Q: The target is dynein light chain: MLLSPNKSRKMSDRKAVIKNADMSEEMQQDAVDCATQALEKYNIEKDIAAYIKKEFDKKYNPTWHCIVGRNFGSYVTHETRHFIYFYLGQVAILLFKSG

The starting nanobody, numbered sequentially, is: EVQLVESGGGLVQAGDSLRLSCTASGRTSSSLRVAWFRQAPGKEREFVSVISLLIDRTDYADSVRGRFSISADSAKNTVYLQMNSLKPEDTAVYYCAVQGPSFGKSKRDPKNYDHWGQGTQVTVSS

Structure prediction before any mutation:
Amino acid sequence: MLLSPNKSRKMSDRKAVIKNADMSEEMQQDAVDCATQALEKYNIEKDIAAYIKKEFDKKYNPTWHCIVGRNFGSYVTHETRHFIYFYLGQVAILLFKSG
Amino acid sequence: EVQLVESGGGLVQAGDSLRLSCTASGRTSSSLRVAWFRQAPGKEREFVSVISLLIDRTDYADSVRGRFSISADSAKNTVYLQMNSLKPEDTAVYYCAVQGPSFGKSKRDPKNYDHWGQGTQVTVSS
């Protein structure tokens, strides 16, 4: 509904699409919220990833890893119930805990 | 600053349905959740329902689950609360509110909502 300034914008500009998750519903919502804050604050993918990782380390304890990009492959080992892969708009975000 | 206007309240009989609307106007940087709260006389404002706009996920207070349904129409900047099988205990002023990104904060706590409408009265008689 209220996703942008008083400009004509499609709802899909900010849609979150969860592609794969092994994570509680509350934590999935936090990941999307955190990524939204990061995208409002930073334009560079590495800075977006750093923001998300640091916030999750603070709330959910170390050690989280975050990858942000548009087109990447990944193969990771993660702690049970601590993995999410989602798109926010056109940006892919991988967030998981390992170590 | 965003302005929220609720509408659709009124006086109905137990068992009836009502649909509330919350229409947003004005500028906002980001609104991720729209929620309905209600307040009966002499009681604290209580959570009713919330929709998370980006994920299109919903949540409901136990007292309304199965009877109330929240939805959004982004083209109209409007969120609806469909209230079915109304009971006298649903009588209250109903408020809509919006929440921006609020990592780590409850979506059910009214203190975490940034903007509020003026409310619409719903009265359910026996």

A: All structures and binding changes here are computed by a model that assesses predicted interfaces; none is measured.

Q: Binder Leu54 rests against target Arg14 and Val32 and pairs backbones with Ala16. Would Leu54Gln tighten or loosen the grip?

A: Tighten it, the model predicts, making this the incumbent, our best design so far. Gln54 keeps the Ala16 and Val32 contacts and hydrogen-bonds to target Thr36 and the Arg14 backbone. Its amide may suit this partly polar site, though the pose also shifts.

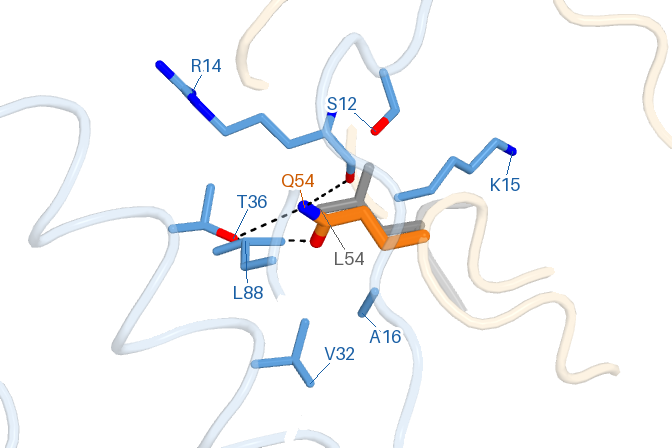
Leu54Gln near target Arg14, Ala16 and Thr36, with the old side chain gray, the new orange and target residues blue. Throughout, dashed lines are the polar contacts of just the one model drawn; the discussion ignores those that don't recur across predictions.

Q: Binder Leu53 touches target Met11 and Ser12, and its backbone bonds to Lys15. How does Leu53Val change affinity?

A: Probably lowers it, by prediction. The pose shifts and Val53 retains only the backbone bond, so lost packing may be the cost in this setting.

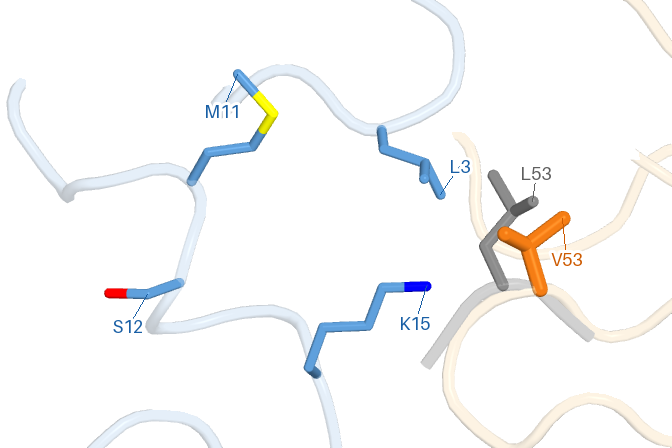
Leu53Val near target Met11, Ser12 and Lys15.

Q: Binder Val34 grazes target Met11, while Ile55 meets target Ile18, Gln29 and Val32. Would you keep Val34Phe with Ile55Leu?

A: Keep it as the incumbent; predicted binding improves. Binder Phe34 and Arg27 settle against Met11, and Leu55 adds target Ala16. Either substitution could help through fuller hydrophobic packing.

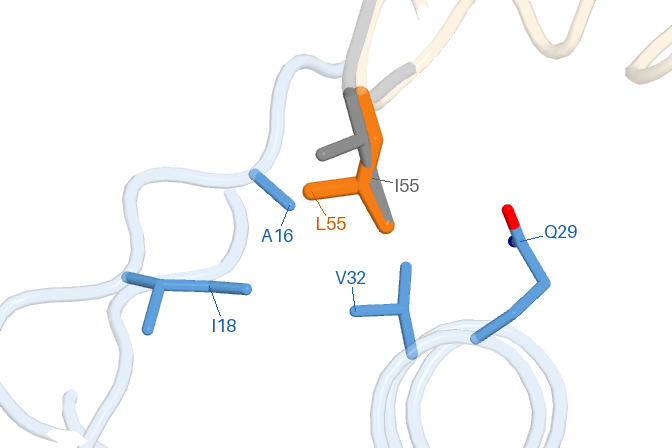
Ile55Leu among target Ala16, Ile18, Gln29 and Val32.

Q: Binder Arg57 hydrogen-bonds to target Glu25 and Gln28; Phe103 lies against target Asp30, Cys34, Glu55, Phe56, Lys59 and Tyr60. Rate Arg57Pro with Phe103Pro for affinity.

A: Strongly negative in the prediction. Pro57 loses the bonds, and Pro103 no longer reaches the target's Glu55 to Tyr60 stretch. Either loss, or proline's constraint on the backbone, could contribute.

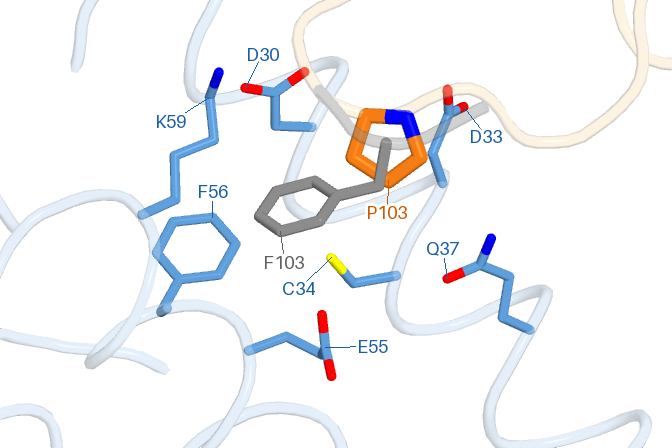
Phe103Pro near target Asp30, Cys34 and Phe56.

Q: Binder Ser29 skims target Glu40, and Leu53 still touches target Met11 and Ser12. Good or bad for binding: Ser29Arg with Leu53Val?

A: Good, as modelled, and both carry forward. Arg29 pairs backbones with target Lys10 despite the like charge of target Arg14 nearby, and binder Thr28 bonds to the Lys10 and Met11 backbones. Since valine alone hurt earlier, these bonds may explain the gain.

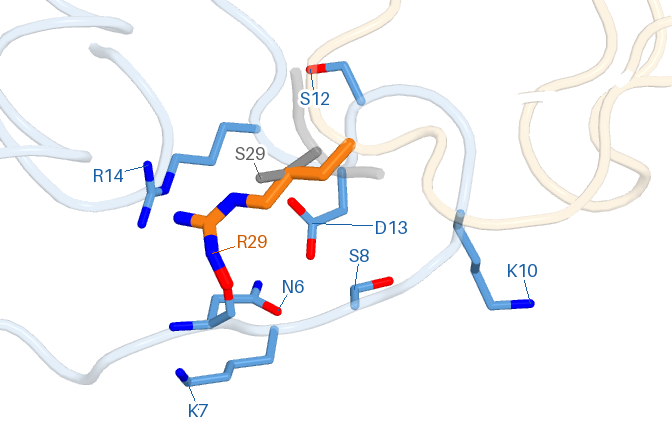
Ser29Arg near target Lys10 and Arg14.

Q: Binder Arg29 now has that backbone pairing, while Gly100 has no lasting contact. Would Arg29Ser with Gly100Thr tighten or loosen the grip?

A: Loosen it, by prediction. Neither new residue holds the target, and binder Thr28 loses both bonds, suggesting a less secure CDR1 loop.

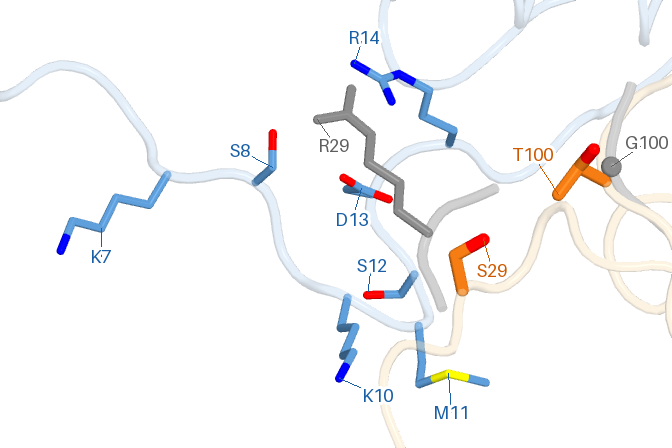
Arg29Ser and Gly100Thr with target Lys10, Met11 and Arg14.

Q: Binder Pro101 leans on target Gln37. How does Pro101Ile change affinity?

A: It lowers predicted affinity sharply. Ile101 still meets Gln37, but the backbones of binder Ser102 and Gly104 lose bonds to target Asp33 and Asp30. Proline may help shape CDR3 in this incumbent.

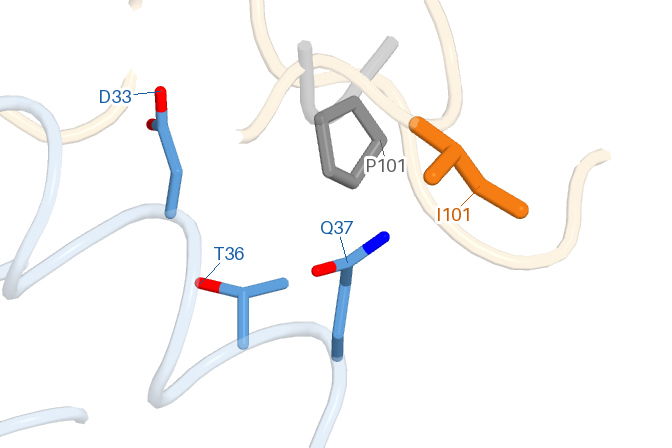
Pro101Ile near target Asp33, Thr36 and Gln37.

Q: Binder Lys105 has no stable partner on the target. Would you keep Lys105Gly or drop it?

A: Drop it; computed binding suffers. Glycine has no partner either, so the contacts don't explain the loss.

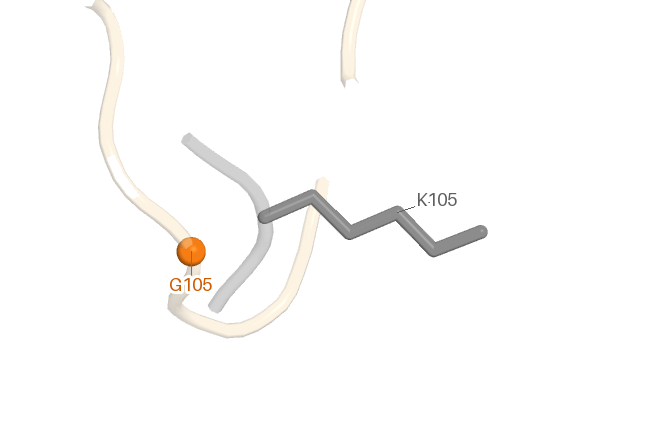
Lys105Gly, with no target residue close enough to draw.

Q: Rate Arg29Ser with Lys105Gly, replacing the partner of target Lys10 and that unengaged lysine.

A: Negative for predicted affinity. Ser29 only brushes target Arg9, Lys10 and Glu40, and Gly105 stays unengaged. The lost pairing may matter, but Lys105Gly already hurts alone.

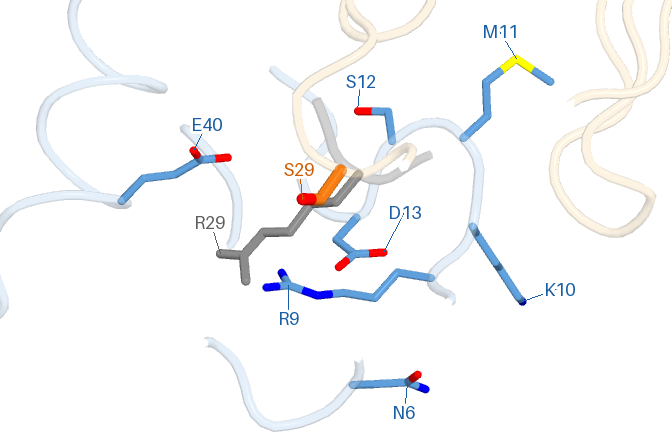
Arg29Ser near target Arg9, Lys10 and Glu40.

Q: Binder Leu32 touches target Thr36, and binder Arg33 forms a salt bridge with target Asp33. Good or bad: Leu32Ile with Arg33Lys?

A: Bad for modelled binding. Lys33 preserves the bridge, but Ile32 makes only glancing contact and binder Thr28 loses its bonds. Isoleucine's branching near the backbone may fit poorly, though neither substitution is isolated.

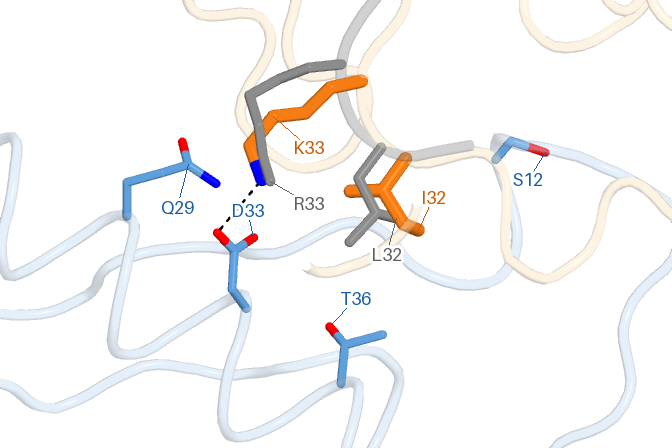
Leu32Ile and Arg33Lys near target Gln29, Asp33 and Thr36.

Q: Binder Gly100 remains unengaged, with Pro101 against target Gln37. Would Gly100Thr with Pro101Ile tighten or loosen the grip?

A: Loosen it greatly, the model says. Thr100 finds no partner, Ile101 hardly reaches Gln37, and binder Leu32 leaves target Thr36. As with Pro101Ile alone, altered loop shape is plausible.

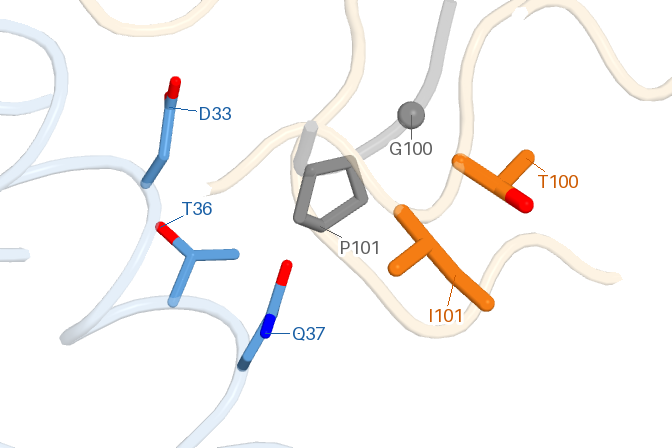
Gly100Thr and Pro101Ile near target Thr36 and Gln37.

Q: Binder Arg29 and Arg33 hold target Lys10 and Asp33, respectively. How does Arg29Ser with Arg33Ser change affinity?

A: It is expected to fall. Ser29 bonds to the target's Lys7 and Arg9 backbones, while Ser33 disengages. Binder Lys107 takes over the Asp33 bridge, apparently too little to offset losses that include binder Thr28's bonds.

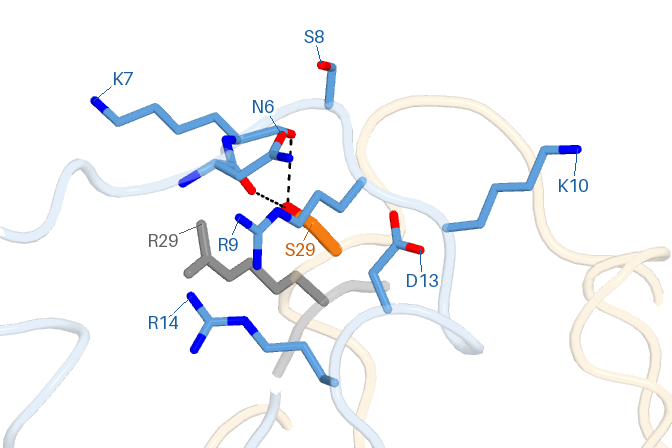
Arg29Ser near target Lys7, Arg9 and Lys10.

Q: Binder Ser31 grazes target Met11 and Ser12; Arg29 and Pro101 still meet target Lys10 and Gln37, and Lys105 is free. Keep or drop Arg29Ser, Ser31Ile, Pro101Ile and Lys105Gly together?

A: Keep all four; predicted binding improves. Ser29 pairs backbones with target Arg9 and hydrogen-bonds to target Glu40, which binder Arg27 and Ser30 also engage. The other three have no lasting contact. Three of these substitutions featured in earlier losses, so Ile31 may help indirectly by rearranging CDR1, but it is never tested alone.

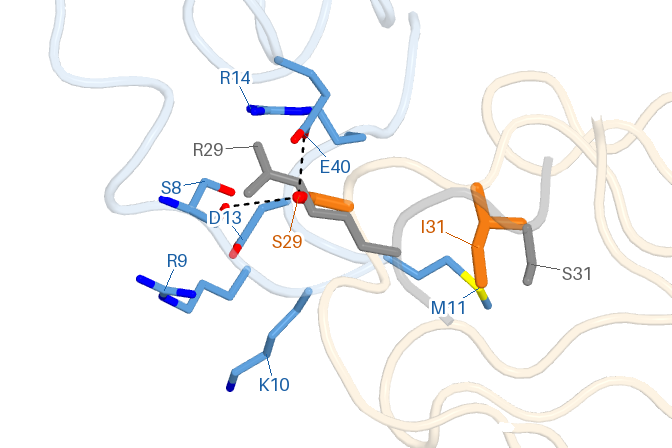
Arg29Ser and Ser31Ile near target Arg9, Arg14 and Glu40.

Q: Binder Val53 touches target Met11 and bonds to Lys15, while binder Gln99 has no steady partner. Rate Val53Leu with Gln99Arg.

A: Strongly negative for computed affinity. Leu53 keeps the backbone bond but loses Met11, Arg99 gains nothing, and several CDR1 contacts disappear. The damage may be indirect and could come from either substitution.

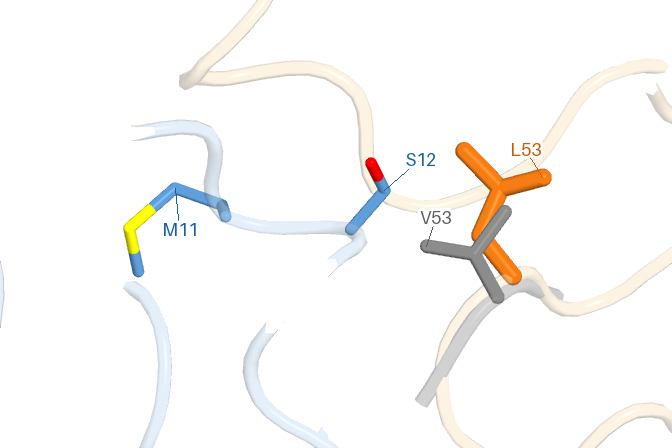
Val53Leu near target Met11 and Ser12.

Q: From the same incumbent, with binder Gly105 off the target, is Val53Leu with Gly105Lys good or bad?

A: Bad for predicted binding. Contacts at both positions are unchanged, but binder Arg27 loses its bridge to target Glu40, and Ser29 its pairing with target Arg9. Those remote losses may be responsible.

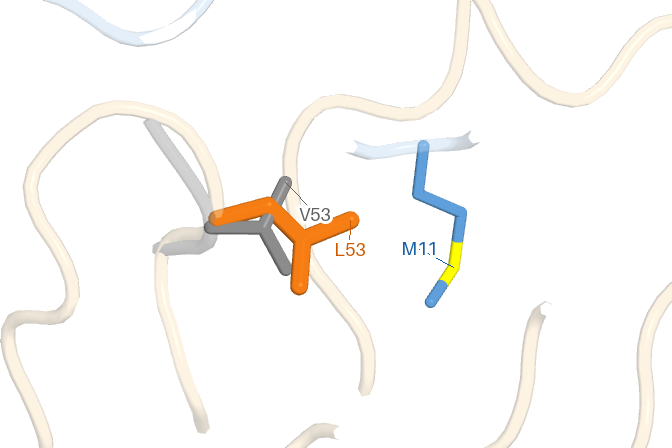
Val53Leu beside target Met11.

Q: Binder Arg27 and Arg33 form salt bridges with target Glu40 and Asp33. Would Arg27Lys with Arg33His tighten or loosen the grip?

A: Neither, by prediction, so the incumbent stays. Lys27 keeps its bridge, while His33 hydrogen-bonds to Asp33 and touches target Gln29, plausibly an even trade.

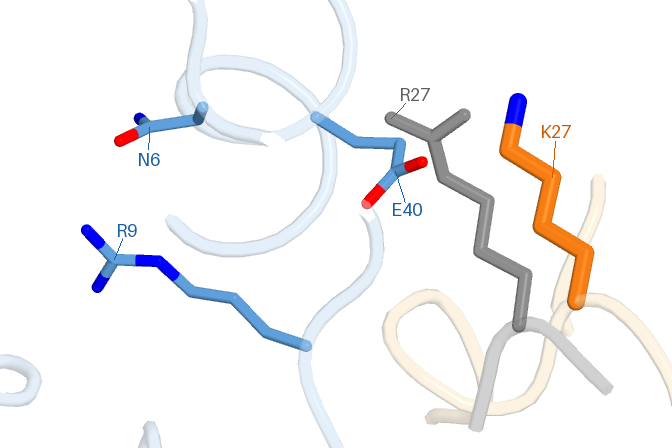
Arg27Lys near target Asn6, Arg9 and Glu40.

Q: Binder Gln54 now contacts target Arg14, Ala16, Val32 and Leu88, and Phe103 meets target Cys34 and Glu55. How does Gln54Ile with Phe103Gln change affinity?

A: Modelled affinity drops steeply. Ile54 still packs and retains the Ala16 backbone bond, but Gln103 disengages and binder Arg27 loses its bridge. Losing the amide at 54, the ring at 103 or both could account for it.

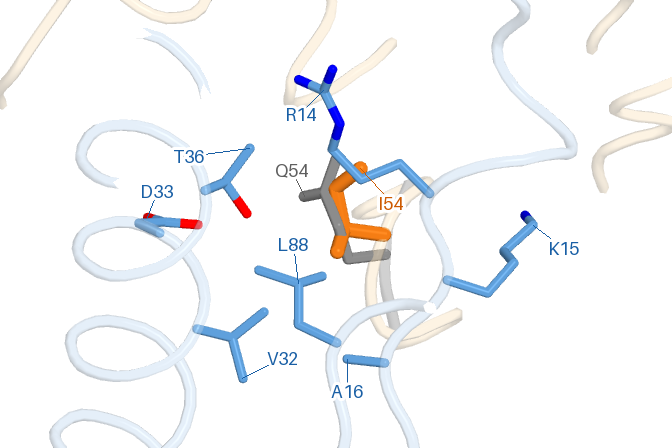
Gln54Ile among target Arg14, Ala16, Val32 and Thr36.

Q: Binder Gly100 just brushes target Gln37, and Ile101 has no steady contact. Would you keep Gly100Thr with Ile101Val?

A: Keep it as the incumbent; expected binding improves. Thr100 is unengaged and Val101 only skims Gln37, which explains little. The benefit may lie elsewhere, as binder Ser52 and Leu55 regain target Gln29.

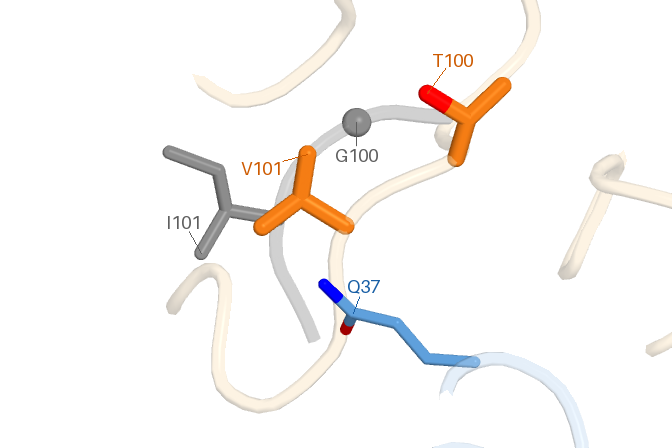
Gly100Thr and Ile101Val near target Gln37.

Q: Binder Arg33 bridges to target Asp33, and Phe103 lies against target Asp30, Cys34, Glu55, Phe56 and Lys59. Rate Arg33Tyr with Phe103Ser.

A: Null for predicted affinity, most likely, so the incumbent stands. Ser103 loses that patch, while Tyr33 rests on target Gln29 and Asp33 and hydrogen-bonds to the latter. Tyrosine may compensate, or Phe103 may matter less than its contacts suggest.

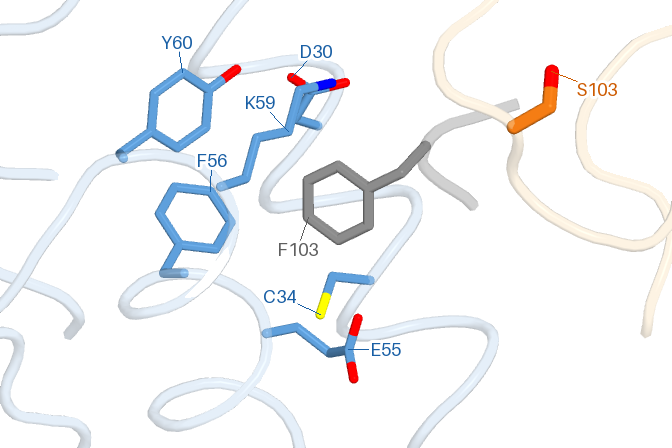
Phe103Ser near target Cys34, Glu55 and Phe56.

Q: Which design comes out best?

A: The incumbent from the Gly100Thr and Ile101Val round, predicted to bind far better than the start, with a confidently modelled interface. Overall it carries Ser31Ile, Val34Phe, Leu53Val, Leu54Gln, Ile55Leu, Gly100Thr, Pro101Val and Lys105Gly.

Its sequence is: EVQLVESGGGLVQAGDSLRLSCTASGRTSSILRFAWFRQAPGKEREFVSVISVQLDRTDYADSVRGRFSISADSAKNTVYLQMNSLKPEDTAVYYCAVQTVSFGGSKRDPKNYDHWGQGTQVTVSS

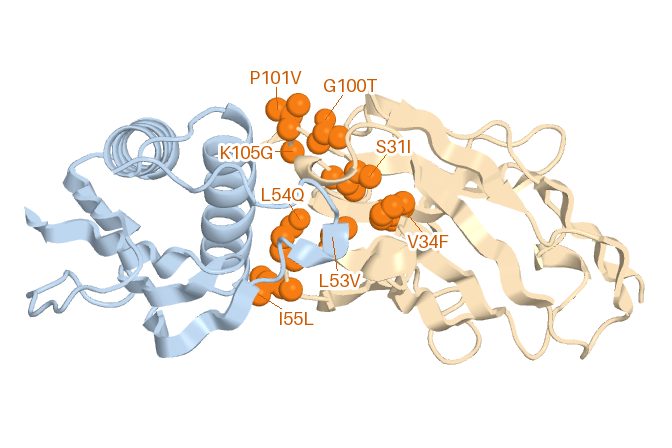
The final complex, with the target pale blue, the binder pale orange and side chains that differ from the start as orange spheres.

Q: What does this target want from a binder?

A: In CDR2, the predictions favor backbone bonds from positions 53 and 54 to target Lys15 and Ala16, with polar glutamine at 54, the only substitution to win alone. They also favor the hydrophobic pair of Leu55, against target Ile18 and Val32, and CDR1's Phe34, against target Met11.

Elsewhere in CDR1, they favor partners for the target's acids: a positive side chain at 27 and a small polar one at 29 for Glu40, and a cation or long hydrogen-bond donor at 33 for Asp33. Binder Leu32, Arg57 and aromatic Phe103 also carry the interface, though each is replaced only alongside another substitution.

The predictions discourage prolines at 57 and 103 together, Ile54 with Gln103, and Leu53 with Arg99. Preferences at binder positions 29, 53, 100, 101 and 105 appear to depend on the surrounding sequence, so a substitution that loses in one design can still belong in a better combination.